User: A tryptophan flanked by acidic and greasy side chains sits on a strand of my target, the ribosomal silencing factor RsfS from Aeromonadales. How does my 86-residue minibinder meet that site?

Target: MIINTTNEFDTTAKLQEAAIRSLESSKALDIIAIDVKEHSSITDTMLICTGTSNRHVCAIADRLVDYLAKHGIHGVEVDGTAEGKWVLADLGNVMVHIMQDEARQRYQLENLYRCMAAGIDEQ

Starting binder: MRRRRISRRRLRRAQRRARAELAEAFEEVGPEGRFRALIRAGRQLARRVEEEAEEEEEEEEVVRTLIRGVLAVLAEFLRRLSQQQQ

Backbone model:
């Protein structure tokens, strides 16, 4: 559960920007954002980035959680740190995938979300 | 040495499993939570399929095929969700 008592990230766009800043400061590679808010009544976005090792992936995740906690966002769920190949940080309206390159190439999540966005745009 | 080819039966079984699990995740939550529920369930399933295939020492191409098959089912659910109007 995300507890938002007082924060400067009161919109999905602000939360996404804050998350990107944290990922950049942790030297995550190839950061992309996929925004699906235009096609849903719930504003959602996905961030995908690459870490260079299992330790780097986990450090990116840890620093993101710490950064958000310092800005009043607590209870962020993180999964996958035991292996450090594909970590998911669930910020609520923003979901962050932190992946080693091998995992990123194996799953190709960008293609998954691109198909979703393209289908809505046809209307 | 010959590359192992994934059987059509094995791929279809993985996809049937994915459809059942994703349908359950979809129905457990209200409309506003379905995107998150599908992503979480899909990720969990993809990881499980990967772990099973690696434990069986499958070739990389087989692992990718199984994972991509599961993710294709996830894409079907996400596309349906993105086409719904509330």

Reply: The binder's second helix crosses the target strands carrying that tryptophan, Trp86, and the acids Glu77, Asp79 and Asp90. Its third helix follows the target's helical stretch from Arg106 to Met116. All structures and outcomes here are computed predictions, untested by experiment. Each variant is built on and compared with the reference, the best design so far.

User: Should I prioritize R64Q when choosing which binders to make?

Reply: Yes, predicted binding rises, and this becomes the reference. On the binder's third helix, both Arg64 and its replacement only graze target Arg106. Removing a positive charge near another may ease repulsion, though the contacts show no clear cause.

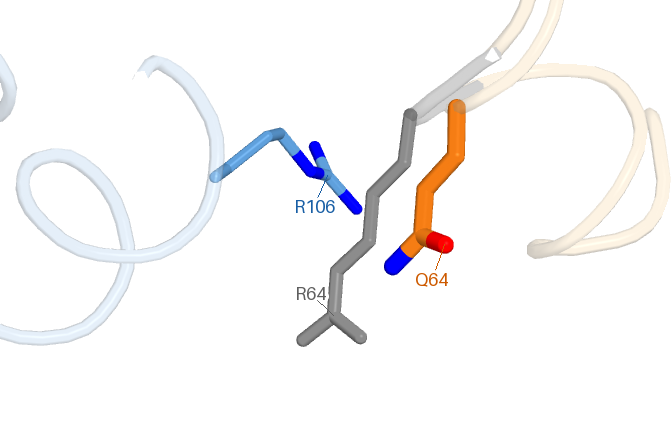
R64Q beside target Arg106, with the old side chain gray, the new one orange and the target's residues blue. Only one of the repeated predictions is pictured each time, with dashes for its possible hydrogen bonds; the description keeps to bonds found in a majority of the models.

User: Would R40E be a step backward?

Reply: Yes, predicted binding worsens sharply. Arg40, on the binder's second helix, forms salt bridges with target Glu77 and Asp90, and the variant has no reliable docked position. Glutamate probably turns attraction to those acids into repulsion.

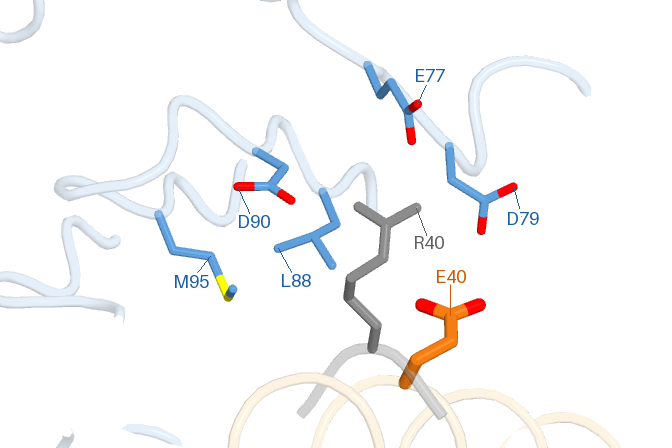
R40E with target Glu77, Asp79 and Asp90.

User: Does I67M+L78M bind more tightly than the reference?

Reply: No, far less tightly in the prediction. On the binder's third helix, Ile67 rests against target Arg106 and Tyr107, and Leu78 against target Leu112 and Met116. The variant cannot be placed with confidence. Flexible methionines may fit less snugly than branched side chains, but neither substitution is tested alone.

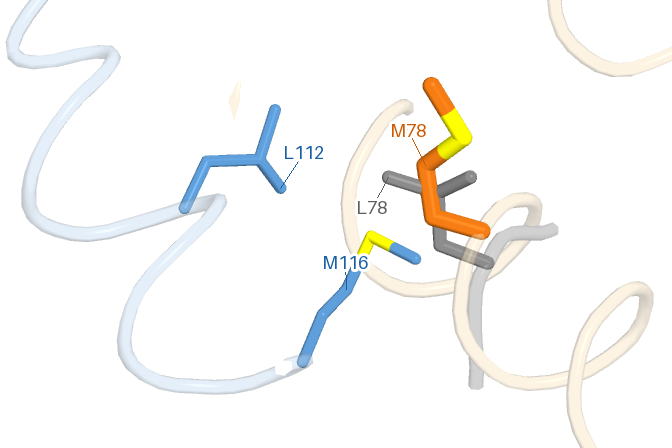
L78M with target Leu112 and Met116.

User: Does V63D+S82Y weaken the interaction?

Reply: Yes, it is predicted to weaken greatly. Binder Val63 only brushes target Arg106, as binder Ser82 does target His39, yet the variant's binding mode is uncertain. Such light contacts don't explain the loss. Aspartate may destabilize the third helix, or tyrosine may crowd the interface's edge.

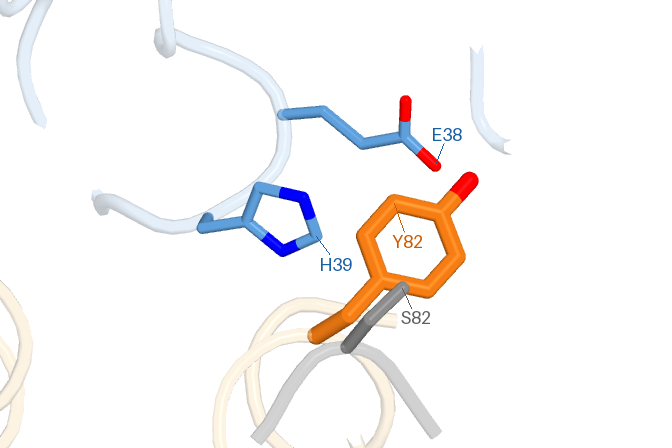
S82Y laid onto the earlier design's pose, near target Glu38 and His39.

User: Would you expect R47K+L74W to help the binder engage the target?

Reply: Yes, it is expected to help, and both substitutions enter the reference. Binder Arg47 lies against target Trp86 but near the like charge of Lys85; lysine keeps the ring contact and pairs with target Asp79. Binder Leu74 meets target Leu112, while tryptophan also reaches Trp86 and Leu109. Better charge pairing, fuller hydrophobic packing or both could be responsible.

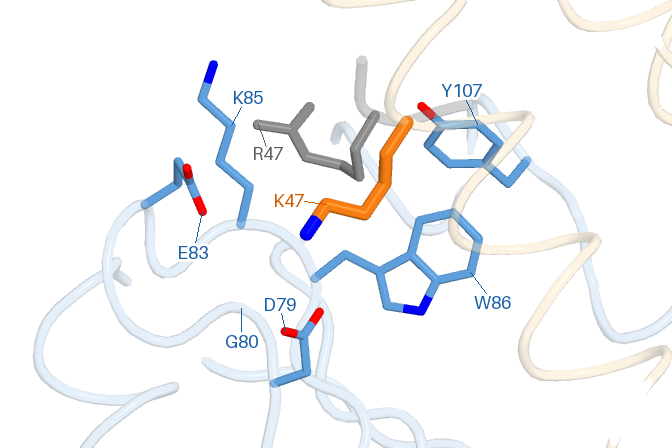
R47K with target Asp79, Lys85 and Trp86.

User: Does F35Y+R43L deserve priority?

Reply: No, predicted binding falls steeply. On the second helix, binder Phe35 nestles against target Ile42, Asp44 and Met116. Binder Arg43 forms a salt bridge with target Asp79 and hydrogen bonds to the backbone of Asp79 and Trp86. No dependable complex emerges for the variant. Burying a hydroxyl or losing those polar bonds might be the cost.

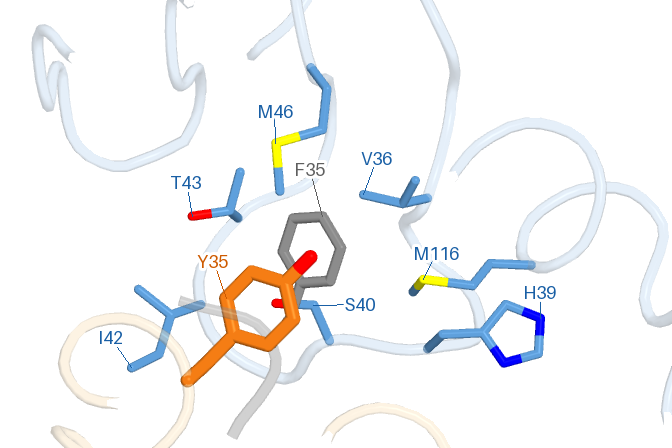
F35Y with target Ile42, Met46 and Met116.

User: Would R43N+A46Y set the binder back?

Reply: Yes, modelled binding is much worse. Asparagine lacks the reach and charge of binder Arg43, and tyrosine adds bulk where binder Ala46 already touches target Tyr107. Crowding is plausible, but the variant's placement is too uncertain to show it.

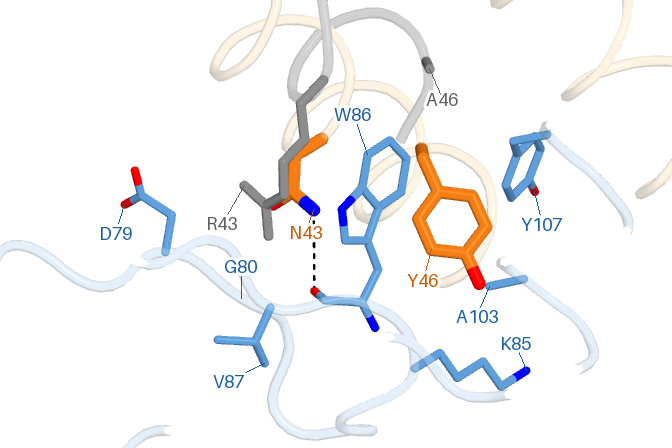
R43N+A46Y with target Asp79, Trp86 and Tyr107.

User: Does R43A+E60Q hold the target more tightly than the reference does?

Reply: No, it is predicted to hold far less tightly. Binder Ala43 still touches target Trp86 but gives up arginine's backbone hydrogen bonds and salt bridge to target Asp79. On the third helix, binder Gln60 offers target Arg106 a hydrogen bond in place of a salt bridge. Packing against target Ile42 also goes. Lost charge pairing is a likely cause, though the substitutions can't be separated.

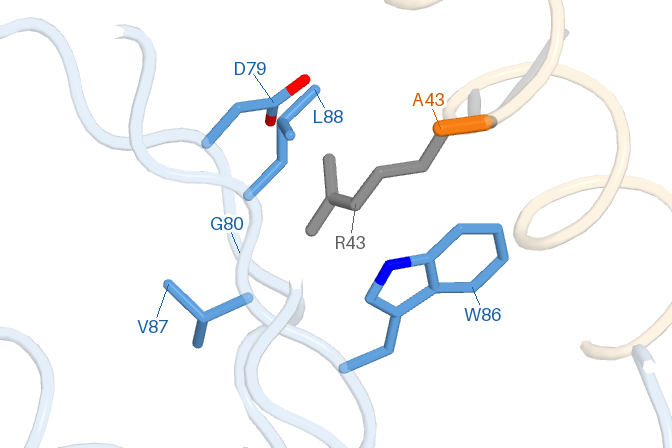
R43A with target Asp79, Trp86 and Leu88.

User: Does I39V+R43T+A75L+R79L weaken the interaction?

Reply: No, the predicted interaction tightens, making this the reference. Binder Val39 keeps isoleucine's contacts with target Met46 and Met95 and adds Leu88 and Tyr113. Binder Thr43 retains only the packing against target Trp86. On the third helix, where alanine hardly reached target Leu112, binder Leu75 meets it along with Cys115 and Met116. Binder Leu79 replaces an arginine without lasting contacts and covers target Met116, Gly119 and Asp121. So binder Arg43 is dispensable in this setting, perhaps because broader nonpolar packing compensates.

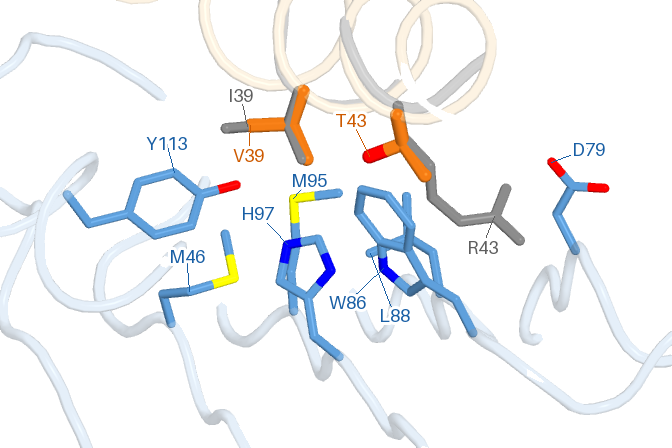
I39V+R43T with target Met46, Trp86, Leu88 and Met95.

User: Should I move A46L+K47R+W74L+S82A up my list?

Reply: There is no particular reason to; predicted binding is about the same, so the reference stays. Binder Leu46 touches target Trp86 and Tyr107 as alanine does, without the backbone hydrogen bond to Tyr107. Binder Leu74 loses target Trp86 and Leu109, and binder Ala82 loses a hydrogen bond to target His39. Binder Arg47, however, makes a salt bridge to target Asp79 that lysine lacks in the current reference. Gains and losses may cancel.

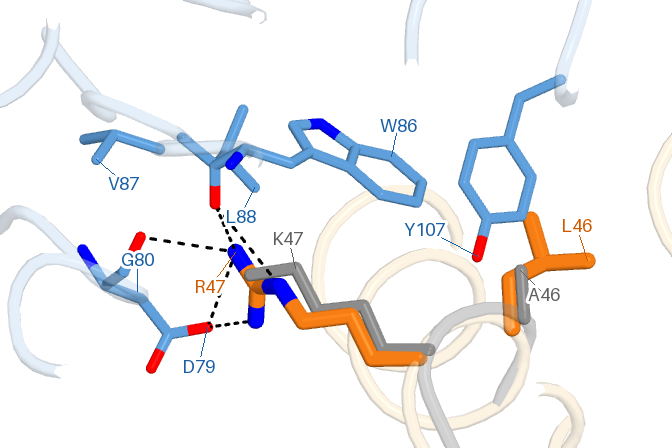
A46L+K47R with target Asp79, Trp86 and Tyr107.

User: Would A46L+E60D be a step backward?

Reply: No, the prediction is more like standing still, and neither is kept. Binder Leu46 again lies against target Trp86 and Tyr107, while binder Asp60 preserves glutamate's salt bridge to target Arg106. A shorter acid apparently suffices here.

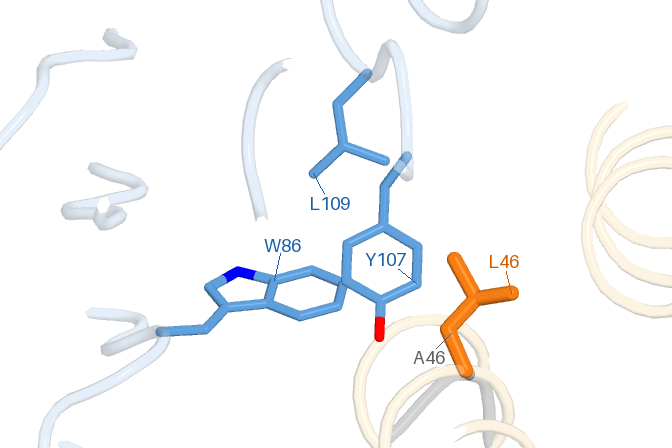
A46L with target Trp86, Tyr107 and Leu109.

User: Is I67L+L79M a tighter binder than the reference?

Reply: No, its computed binding is weaker. Binder Leu67 keeps isoleucine's partners, target Arg106 and Tyr107. Binder Met79 still touches target Gly119 and Asp121 but trades Met116 for Ile120. That trade, or altered branching at binder position 67, may loosen the fit.

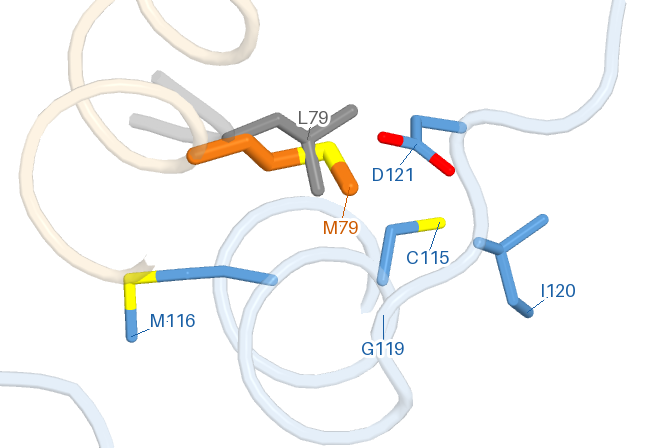
L79M with target Met116, Gly119, Ile120 and Asp121.

User: Does V63I weaken the interaction?

Reply: No, the modelled interaction is essentially unaffected, and the reference stands. Either side chain only skims target Arg106, so the extra carbon seems to add little. Binder Ser82 loses its hydrogen bond to target His39 without evident cost.

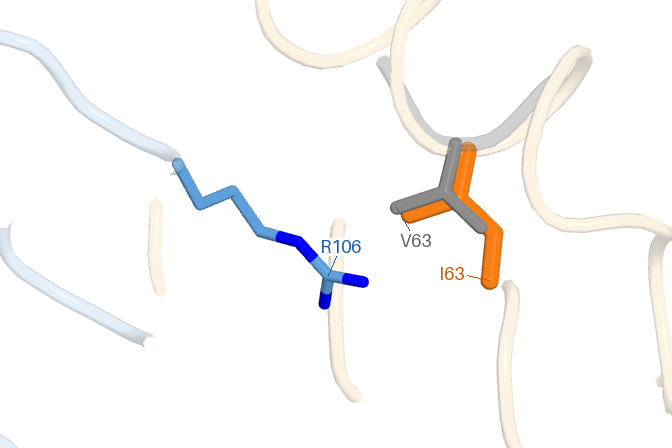
V63I beside target Arg106.

User: Would you expect R36M+A46V+E60D+E76Y to help engagement?

Reply: No, it is expected to hinder engagement severely, leaving no trustworthy bound arrangement. In the reference, binder Arg36 pairs with target Asp90, binder Ala46 sits against target Tyr107, and binder Glu76 scarcely reaches target Asp121. E60D is tolerated alongside A46L, so suspicion falls more on the lost arginine charge, valine's poor fit in a helix or the added tyrosine.

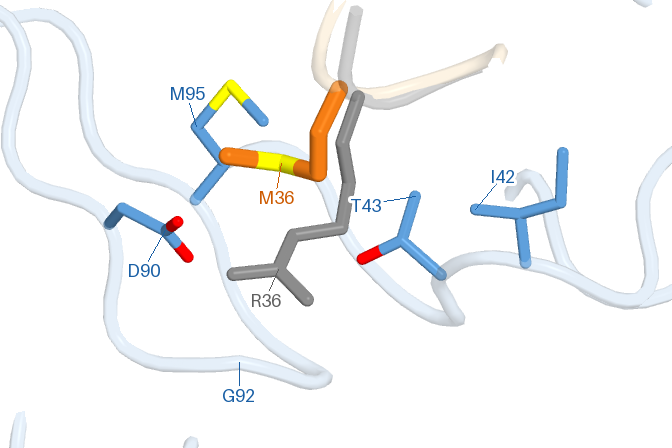
R36M with target Asp90, Gly92 and Met95.

User: Should I prioritize E54Y?

Reply: Not particularly; predicted binding is about level, so it isn't carried forward. On the second helix, binder Glu54 forms a salt bridge with target Lys85, whereas tyrosine leans on target Arg106 and hydrogen bonds to it. This looks like an even exchange.

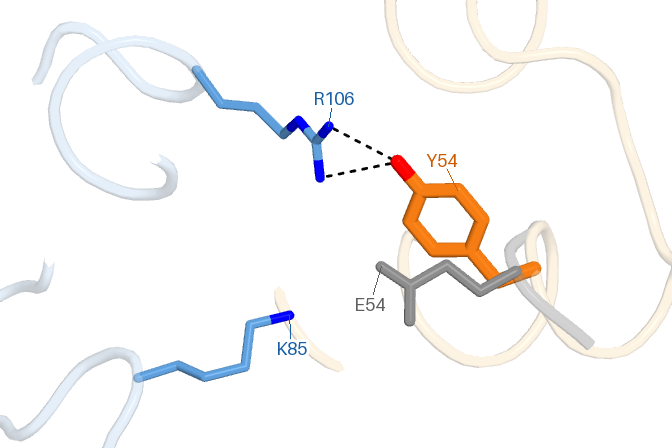
E54Y with target Lys85 and Arg106.

User: Would F35S+E50K+L75I+L81E be a setback?

Reply: Yes, predicted binding worsens greatly, and the variant finds no convincing position on the target. Serine is probably too small for the hollow that binder Phe35 fills among target Val36, Met46, Tyr113 and Met116. Lysine reverses the charge of binder Glu50, which pairs with target Arg106 and hydrogen bonds to Tyr107. The other substitutions reshape the well-packed binder Leu75 and put a charge near target His39. Any of these could contribute.

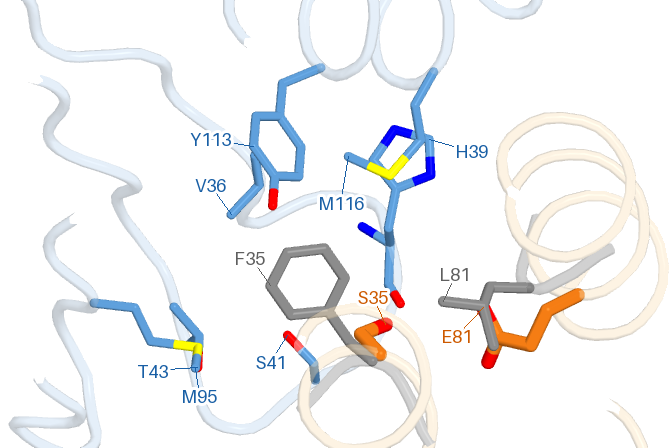
F35S+L81E laid onto the earlier design's pose, with target Val36, His39, Tyr113 and Met116.

User: Which design comes out best overall?

Reply: The one carrying I39V+R43T+R47K+R64Q+L74W+A75L+R79L. It is predicted to bind far better than the start, with a confidently modelled interface.

Its sequence: MRRRRISRRRLRRAQRRARAELAEAFEEVGPEGRFRALVRAGTQLAKRVEEEAEEEEEEEEVVQTLIRGVLAVWLEFLLRLSQQQQ

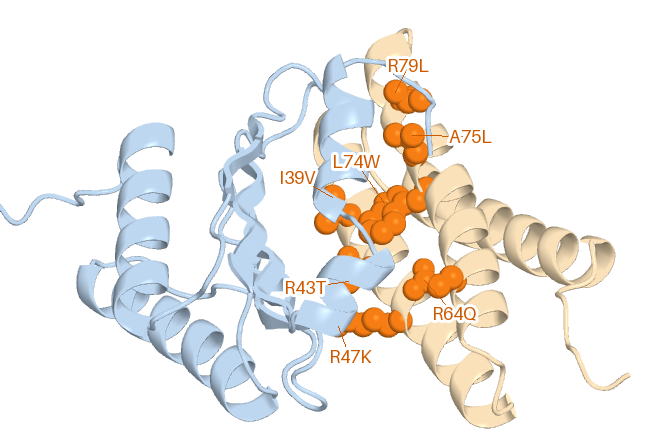
The final complex, with the target pale blue, the binder pale orange and side chains that differ from the start as orange spheres.

User: What does this target want from a binder?

Reply: The predictions favor a hydrophobic center bordered by matched charges. On the binder's second helix, that means aromatic Phe35 and aliphatic Val39 against target Met46 and Tyr113, with Thr43, alanine or leucine at 46, and a basic residue at 47 over target Trp86. On its third helix, they favor Ile67 and Leu71 against target Tyr107, then large nonpolar side chains at 74, 75, 78 and 79 across the patch around target Leu112 and Met116. Most of these preferences come from contacts and grouped substitutions, so individual credit is uncertain.

Around that center, binder Arg36 and Arg40 should face the target's acidic Glu77 and Asp90 patch, and acids at binder positions 50 and 60 should face target Arg106. Glutamine is favored over arginine at binder position 64, while 54 and 63 show some latitude. The clearest thing to avoid is an acid at binder position 40. More tentatively, the predictions disfavor replacing binder Phe35 or Ile67, putting tyrosine at 46 or methionine at 78 or 79, and giving up salt bridges without gaining contacts in return.